Side-chain edits at the interface of a nanobody and an Hpt domain

A tyrosine in a helix, with leucine, methionine and proline side chains nearby, marks the site where a nanobody is modelled against its target, an Hpt domain-containing protein from Ignavibacteria. All structures and outcomes here are computed, and none has been confirmed by experiment.

Target sequence: MRNNLNSAEFKYIRLDYLDELTGGDEEIMEEMLKLFLENTPVSLKNLGELCTQKNYEELKKAAHKFKPTLSYVGILELEGVVPEIEKLAGEADPEGKIPELLKELAFYCEKGVQEISSYFNKKQE

Starting binder: DVQLVESGGGLVQPGGSLRLSCAASESISSSGFDAWYRQGPGEQRELVAVIISEDFAAYADSVKGRFTISRDNAKNMVYLLMSNLRPEDTAVYYCNRNSLNPWGQGTQVTVSS

Co-folded model of the target and the binder:
């Protein structure tokens, strides 16, 4: 039987870590990918709103909570981005760098969401 | 280096309950998650449960509805509450984060009449 996840061609998503973590258990891997799909748009919206409000205390907390979900999808372009947002929020973003980091985060997260959504749509067919 | 120490295992009758504990030597600051694995006699280590946040966890089908993973960030502890235990749950149980930490000694769970 084919392993559909191993056959999938992802450009931004890298499953190496998720595969190692789960021992190749496709059902658990897919459950975690579905969680990424569900959690990511909500988290991005919340981070953006908190940044606009300059609510750095809550922004730091929200970035901290998002890190685990992002960590297992392996988007290399985002390496260090959420930890940097968290750090800068703890310093009240003295140089105003967080908005640009959030744009970068949103761009690559949307690419990941599109790839994972496409995978599940094809599997459903 | 983060060290993880498992405890709480033991001998229990079928249908019984145990709570496993995992102590970390330092707070884990990287973006990661905590997991429990188990290894039965002559078997490969398999994922049992993973916790991503207080509201999000995933489980192997064999333990869904019977096991609950949780953590207490203030105490830097991860737990596995096991209920309605079966003989096939007999294994050495290990906690780990991101598979990057060295495996600990584990804690033996034996379910036997």
């Amino acid at each position: 039987m084919r392993n559909n996840l191993n056959s999938a061609e992802f450009k931004y998503i890298r499953l190496d870590y998720l595969d190692e973590l789960t021992g190749g258990d496709e059902e658990i891997m897919e459950e975690m990918l579905k969680l990424f799909l569900e959690n990511t748009p909500v988290s991005l919206k919340n981070l953006g709103e908190l940044c606009t409000q300059k609510n750095y205390e809550e922004l730091k907390k929200a970035a901290h909570k998002f890190k685990p979900t992002l960590s297992y999808v392996g988007i290399l372009e985002l390496e260090g981005v959420v930890p940097e947002i968290e750090k800068l929020a703890g310093e009240a973003d003295p140089e105003g760098k967080i908005p640009e980091l959030l744009k970068e985060l949103a761009f690559y997260c949307e690419k990941g969401v599109q790839e994972i959504s496409s995978y599940f749509n094809k599997k459903q067919e | 280096d983060v060290q993880l120490v498992e405890s709480g295992g033991g001998l229990v009758q079928p249908g019984g309950s145990l709570r496993l504990s995992c102590a970390a030597s330092e707070s884990i600051s990287s973006s990661g998650f905590d997991a429990w694995y188990r290894q039965g006699p002559g078997e490969q280590r398999e994922l049992v449960a993973v916790i991503i946040s207080e509201d999000f966890a995933a489980y192997a089908d064999s333990v869904k509805g019977r096991f609950t993973i949780s953590r207490d960030n203030a105490k830097n502890m991860v737990y596995l509450l096991m209920s309605n235990l079966r003989p096939e749950d007999t294994a050495v149980y290990y906690c780990n984060r991101n598979s990057l930490n060295p495996w600990g000694q584990g804690t033996q769970v034996t379910v036997s009449s």

Numbering runs sequentially along each chain and follows no antibody scheme. Each step edits the best design so far, called the baseline.

When introduced into the binder's CDR2, Phe56 to Ser greatly improves predicted binding. Both side chains rest against target Leu35, but serine also hydrogen-bonds to target Asn39. A small hydroxyl group probably suits this partly polar spot better than a bulky ring. The edit is carried forward.

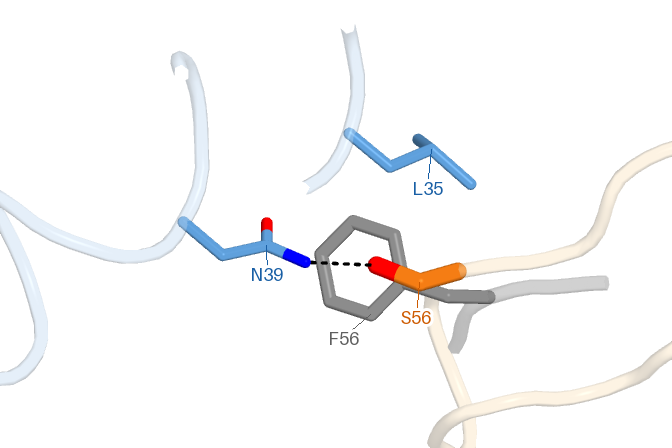
Binder Phe56 to Ser, with the old side chain in gray, the new one in orange, and target Leu35 and Asn39 in blue. Dashes in these pictures mark polar contacts in a single prediction; only those that persist from model to model count as bonds in the text.

The binder bearing Ser99 to Thr in CDR3 is predicted to perform like the baseline. A hydrogen bond to target Tyr17 gives way to packing against target Leu21, apparently an even trade. Ser99 stays.

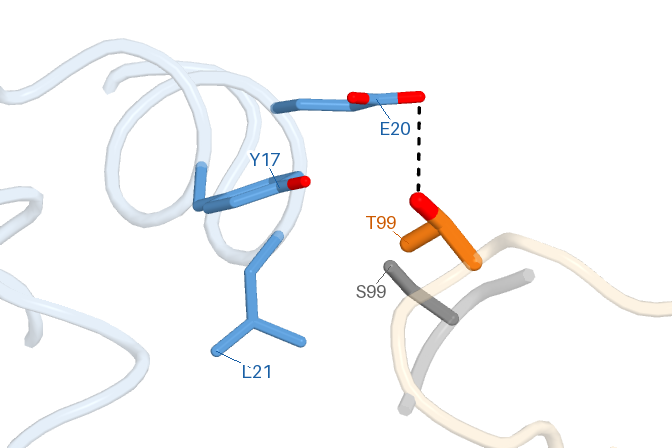
Binder Ser99 to Thr, beside target Tyr17, Glu20 and Leu21.

Given Ala57 to Val in CDR2, computed binding stays about level. Alanine only grazes target Glu31 and Leu35, and valine only grazes Leu35, so the added carbons seem to find little use. Ala57 stays.

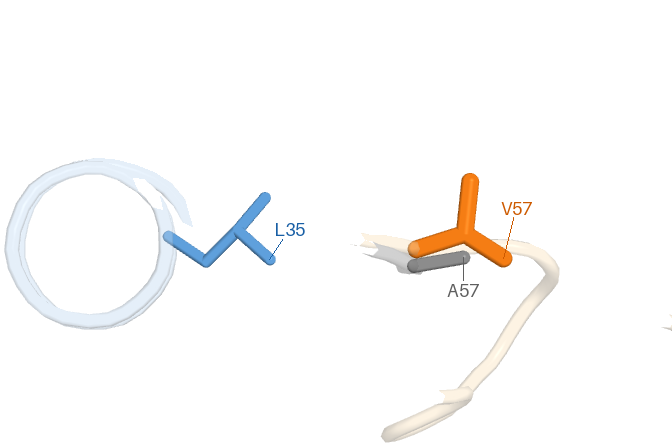
Binder Ala57 to Val, beside target Leu35.

Judged against the baseline, Ser30 to Ala with Phe33 to Gly, both in CDR1, confers much weaker predicted binding. Position 30 loses its hydrogen bond to target His64. Position 33 exchanges packing against target Tyr17, Leu21 and Tyr72 for a backbone hydrogen bond to Tyr17. The binder shifts, drawing its Ile52 and Ser56 off target Leu35, and new contacts with target Leu21 and Lys65 do not appear to compensate. Neither edit is kept.

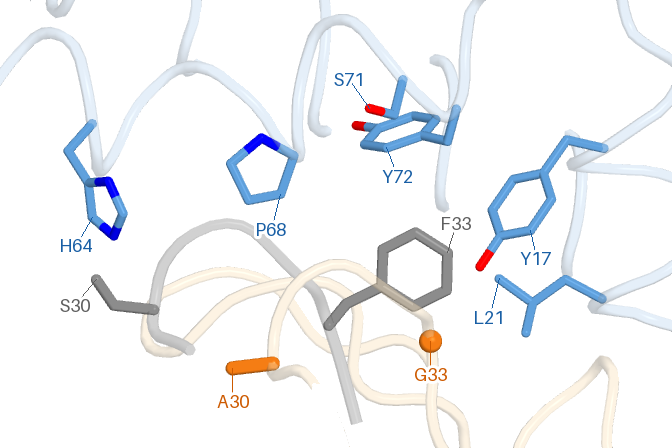
Binder Phe33 to Gly and Ser30 to Ala, among target Tyr17, Leu21, His64 and Tyr72.

Introduced together, Ser30 to Gly, Ser31 to Phe and Ser56 to Phe severely impair modelled binding. The hydrogen bonds to target His64 and Asn39 disappear, and CDR1 position 31 moves from target Lys67 to His64 and Lys65. The binder settles differently, with its Ile52 off target Pro68. Undoing the earlier gain at position 56 plausibly contributes, and the set is dropped.

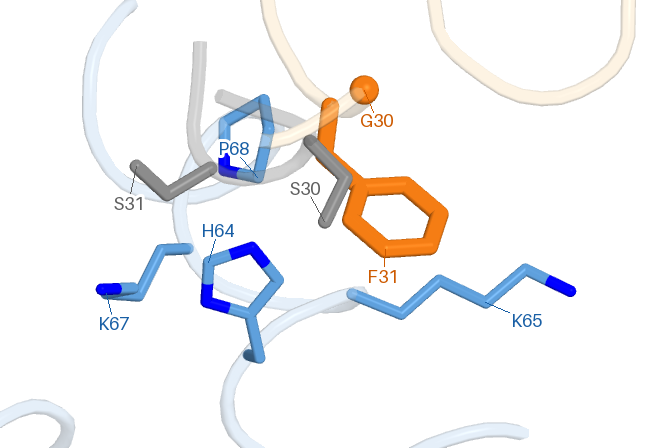
Binder Ser31 to Phe and Ser30 to Gly, near target His64, Lys65, Lys67 and Pro68.

The binder bearing Phe33 to Val and Ile52 to Trp outperforms the baseline in the prediction. Valine holds target Tyr17 and Leu21 but gives up Tyr72. Tryptophan, in CDR2, covers target Met32, Leu35, Pro68 and Tyr72 as isoleucine does, though not Thr69. Shrinking one hydrophobic side chain may make room for enlarging the other. Both edits are carried forward, even though binder Ser56 loses its packing and its hydrogen bond.

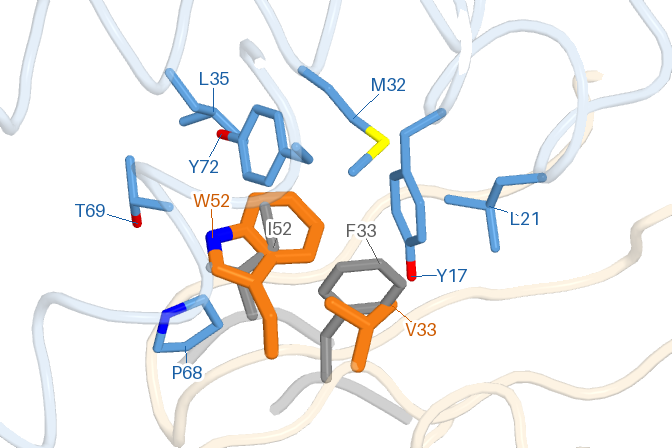
Binder Ile52 to Trp and Phe33 to Val, against target Tyr17, Leu21, Met32, Leu35, Pro68 and Tyr72.

Given Trp52 to Phe, Ser56 to Glu and Tyr59 to Trp, all in CDR2, predicted binding drops sharply. The smaller ring at 52 no longer reaches target Pro68. Glutamate hydrogen-bonds to target Asn39, while position 59 still only brushes target Ile28 and Glu31. The uncovered proline is one possible cause, and the baseline stands.

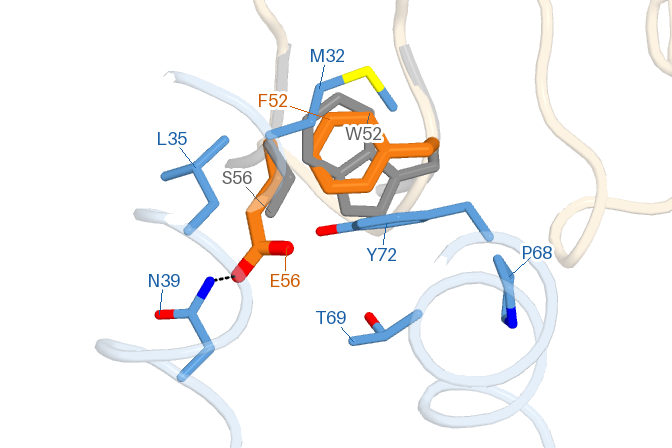
Binder Trp52 to Phe and Ser56 to Glu, with target Met32, Leu35, Asn39, Pro68 and Tyr72.

Against the baseline, Ala57 to Gly with Ala58 to Thr in CDR2 confers greatly diminished computed binding. Glycine loses the faint contacts of position 57. Threonine keeps the packing against target Glu31, adds a hydrogen bond to it and reaches target Met32. These contacts do not explain the loss, although glycine may loosen the backbone. Both edits are discarded.

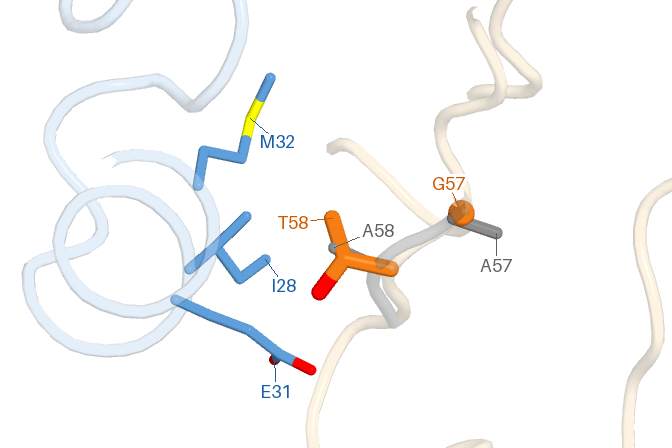
Binder Ala58 to Thr and Ala57 to Gly, beside target Ile28, Glu31 and Met32.

When introduced together, Gly32 to Val and Trp52 to Tyr strongly impair predicted binding. CDR1 position 32 loses its light touch on target Pro68. Tyrosine also misses Pro68, while retaining target Met32, Leu35 and Tyr72. This echoes phenylalanine at 52, but replacing a loop glycine could also strain the backbone. Neither edit is kept.

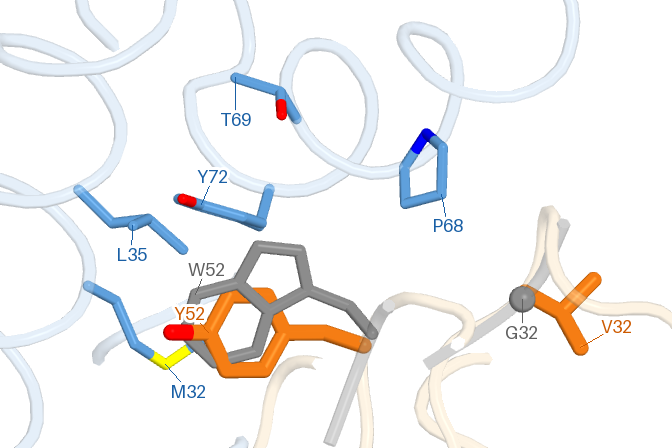
Binder Trp52 to Tyr and Gly32 to Val, with target Met32, Leu35, Pro68 and Tyr72.

The binder bearing Ser31 to Asn and Tyr59 to Gln is predicted to fall far short of the baseline. Where serine lies against target His64, asparagine hydrogen-bonds to it and meets target Pro68. Binder Trp52 leaves that proline and hydrogen-bonds to target Tyr72, while glutamine only skims target Ile28. Asparagine may be displacing useful hydrophobic packing. The baseline is unchanged.

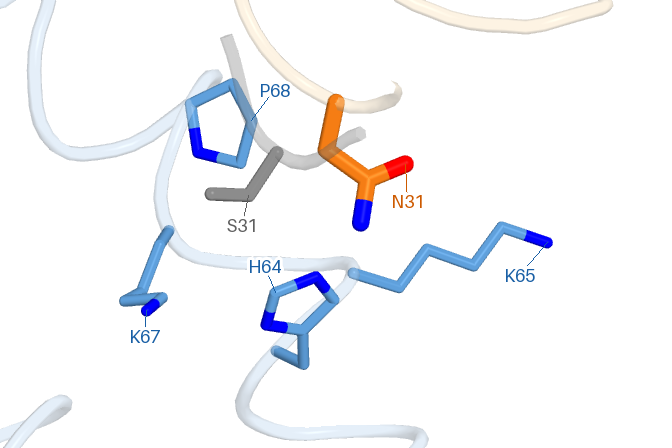
Binder Ser31 to Asn, near target His64, Lys65, Lys67 and Pro68.

Given Ser31 to Thr alone, modelled binding drops. Both residues sit against target His64, so the contacts offer no explanation, though a branched side chain may fit this loop less easily. Ser31 stays.

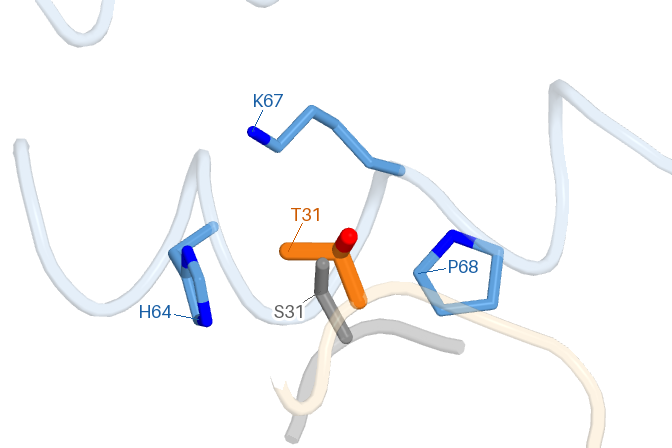
Binder Ser31 to Thr, near target His64, Lys67 and Pro68.

Judged against the baseline, Ser31 to Pro with Ala58 to Ile confers essentially no change in predicted binding. Position 31 moves from target His64 to Ser71. Position 58 extends its reach from target Glu31 to Met32 and Leu35, and binder Asp55 gains a salt bridge with target Lys65. Proline's rigidity might offset the added contacts. Neither edit is adopted.

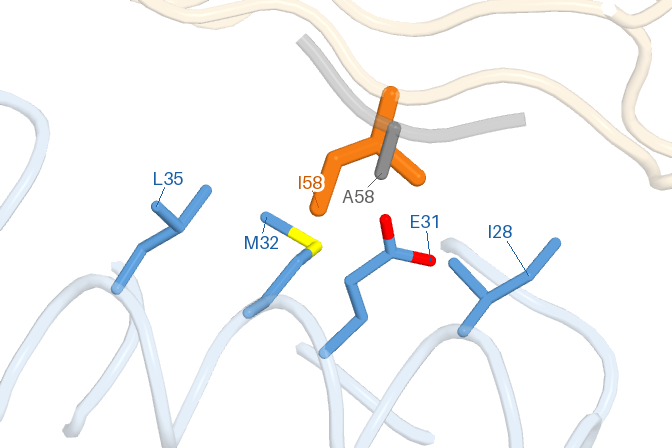
Binder Ala58 to Ile, against target Ile28, Glu31, Met32 and Leu35.

Introduced together, Trp52 to Ile and Asp55 to Glu improve computed binding. Isoleucine keeps target Met32, Leu35, Pro68 and Tyr72 covered, and neither acid at CDR2 position 55 makes a lasting contact. Binder Val33 now reaches target Tyr72 and binder Ser56 regains its bond to target Asn39, although binder Ser31 leaves target His64. The more compact isoleucine may let its neighbours settle closer. Both edits are carried forward.

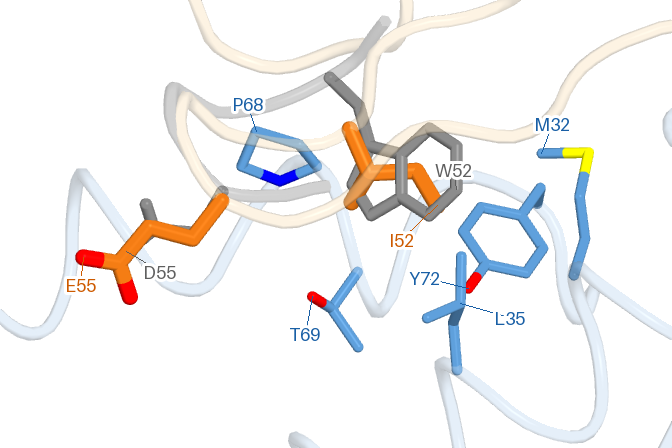
Binder Trp52 to Ile and Asp55 to Glu, with target Met32, Leu35, Pro68 and Tyr72.

The binder bearing Ser30 to Gly, Ser53 to Asp and Ala58 to Trp is predicted to outperform the baseline. Where alanine meets only target Glu31, tryptophan spreads over target Ile28, Glu31 and Met32 and hydrogen-bonds to Glu31. CDR2 position 53, previously out of steady contact, places an acid against the positively charged target Lys65. Glycine gives up the bond to target His64, but binder Ser31 gains hydrogen bonds to target Ser71, as does the backbone of binder Val33 to target Tyr17. These gains seem to outweigh packing lost by binder Val33, Leu47 and Val50. All three edits are carried forward.

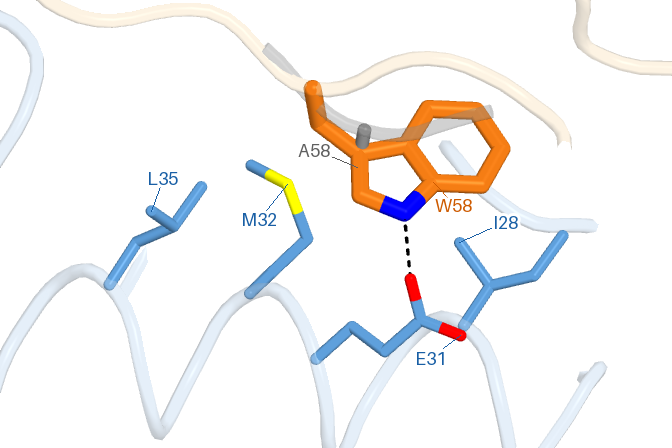
Binder Ala58 to Trp, against target Ile28, Glu31, Met32 and Leu35.

Given Gly32 to Ala, Ile52 to Leu and Ser56 to Gly, predicted binding drops steeply. Leucine holds target Leu35 and Tyr72 but loses Met32, Pro68 and Thr69. Position 56 loses its bond to target Asn39, and position 32 its glancing contacts. Any of these could contribute, and the set is dropped.

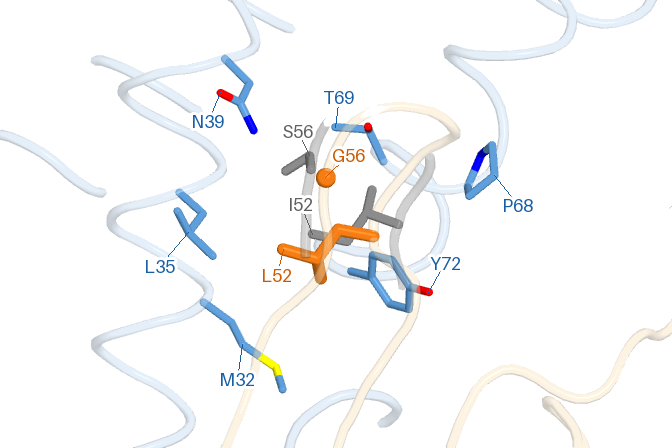
Binder Ile52 to Leu and Ser56 to Gly, with target Met32, Leu35, Asn39, Pro68 and Tyr72.

Against the baseline, Ile52 to Leu alone confers much weaker modelled binding. Leucine retains target Leu35, Pro68 and Tyr72 but misses Met32 and Thr69, and binder Ser31 and Glu55 also lose contacts. Because the two side chains are isomers, the difference probably lies in shape. Ile52 stays.

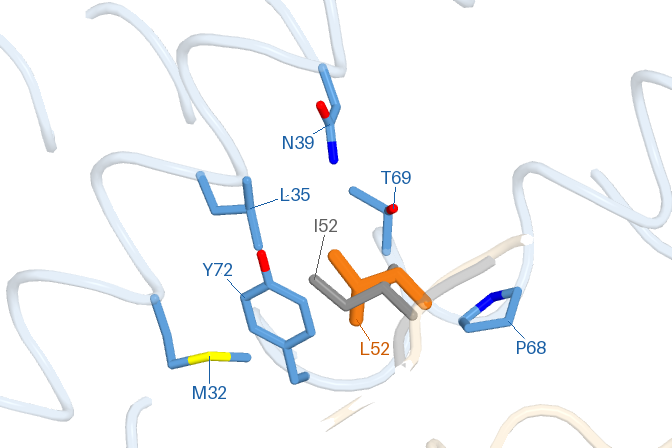
Binder Ile52 to Leu, with target Met32, Leu35, Pro68, Thr69 and Tyr72.

The best design overall carries Ser30 to Gly, Phe33 to Val, Ser53 to Asp, Asp55 to Glu, Phe56 to Ser and Ala58 to Trp. It is predicted to bind far better than the starting binder, through a confidently modelled interface.

Final binder: DVQLVESGGGLVQPGGSLRLSCAASESISGSGVDAWYRQGPGEQRELVAVIIDEESAWYADSVKGRFTISRDNAKNMVYLLMSNLRPEDTAVYYCNRNSLNPWGQGTQVTVSS

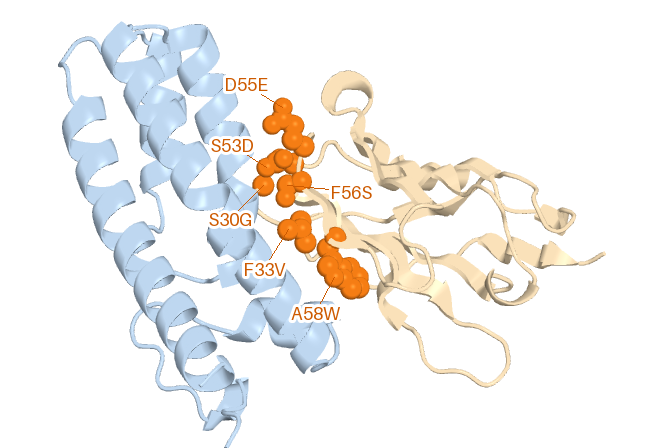
The whole final complex, with the target in pale blue, the binder in pale orange and the side chains that differ from the start as orange spheres.

The predictions favor a binder whose position 52 covers the largely hydrophobic patch of target Met32, Leu35, Pro68 and Tyr72. Isoleucine does this in the best design, and tryptophan is also accommodated. Around it, they favor serine over phenylalanine at binder position 56, facing target Asn39, and serine at binder position 31, near target Lys67 and Ser71. With support only from combined edits, they also favor binder Val33 against target Tyr17 and Leu21, binder Trp58 across target Ile28, Glu31 and Met32, and acids at binder positions 53 and 55 beside target Lys65.

The clearest things to avoid in the binder are leucine at 52 and threonine at 31. The predictions also disfavor combinations that remove the side chain at 33, replace the glycine at 32 or pull position 52 off target Pro68.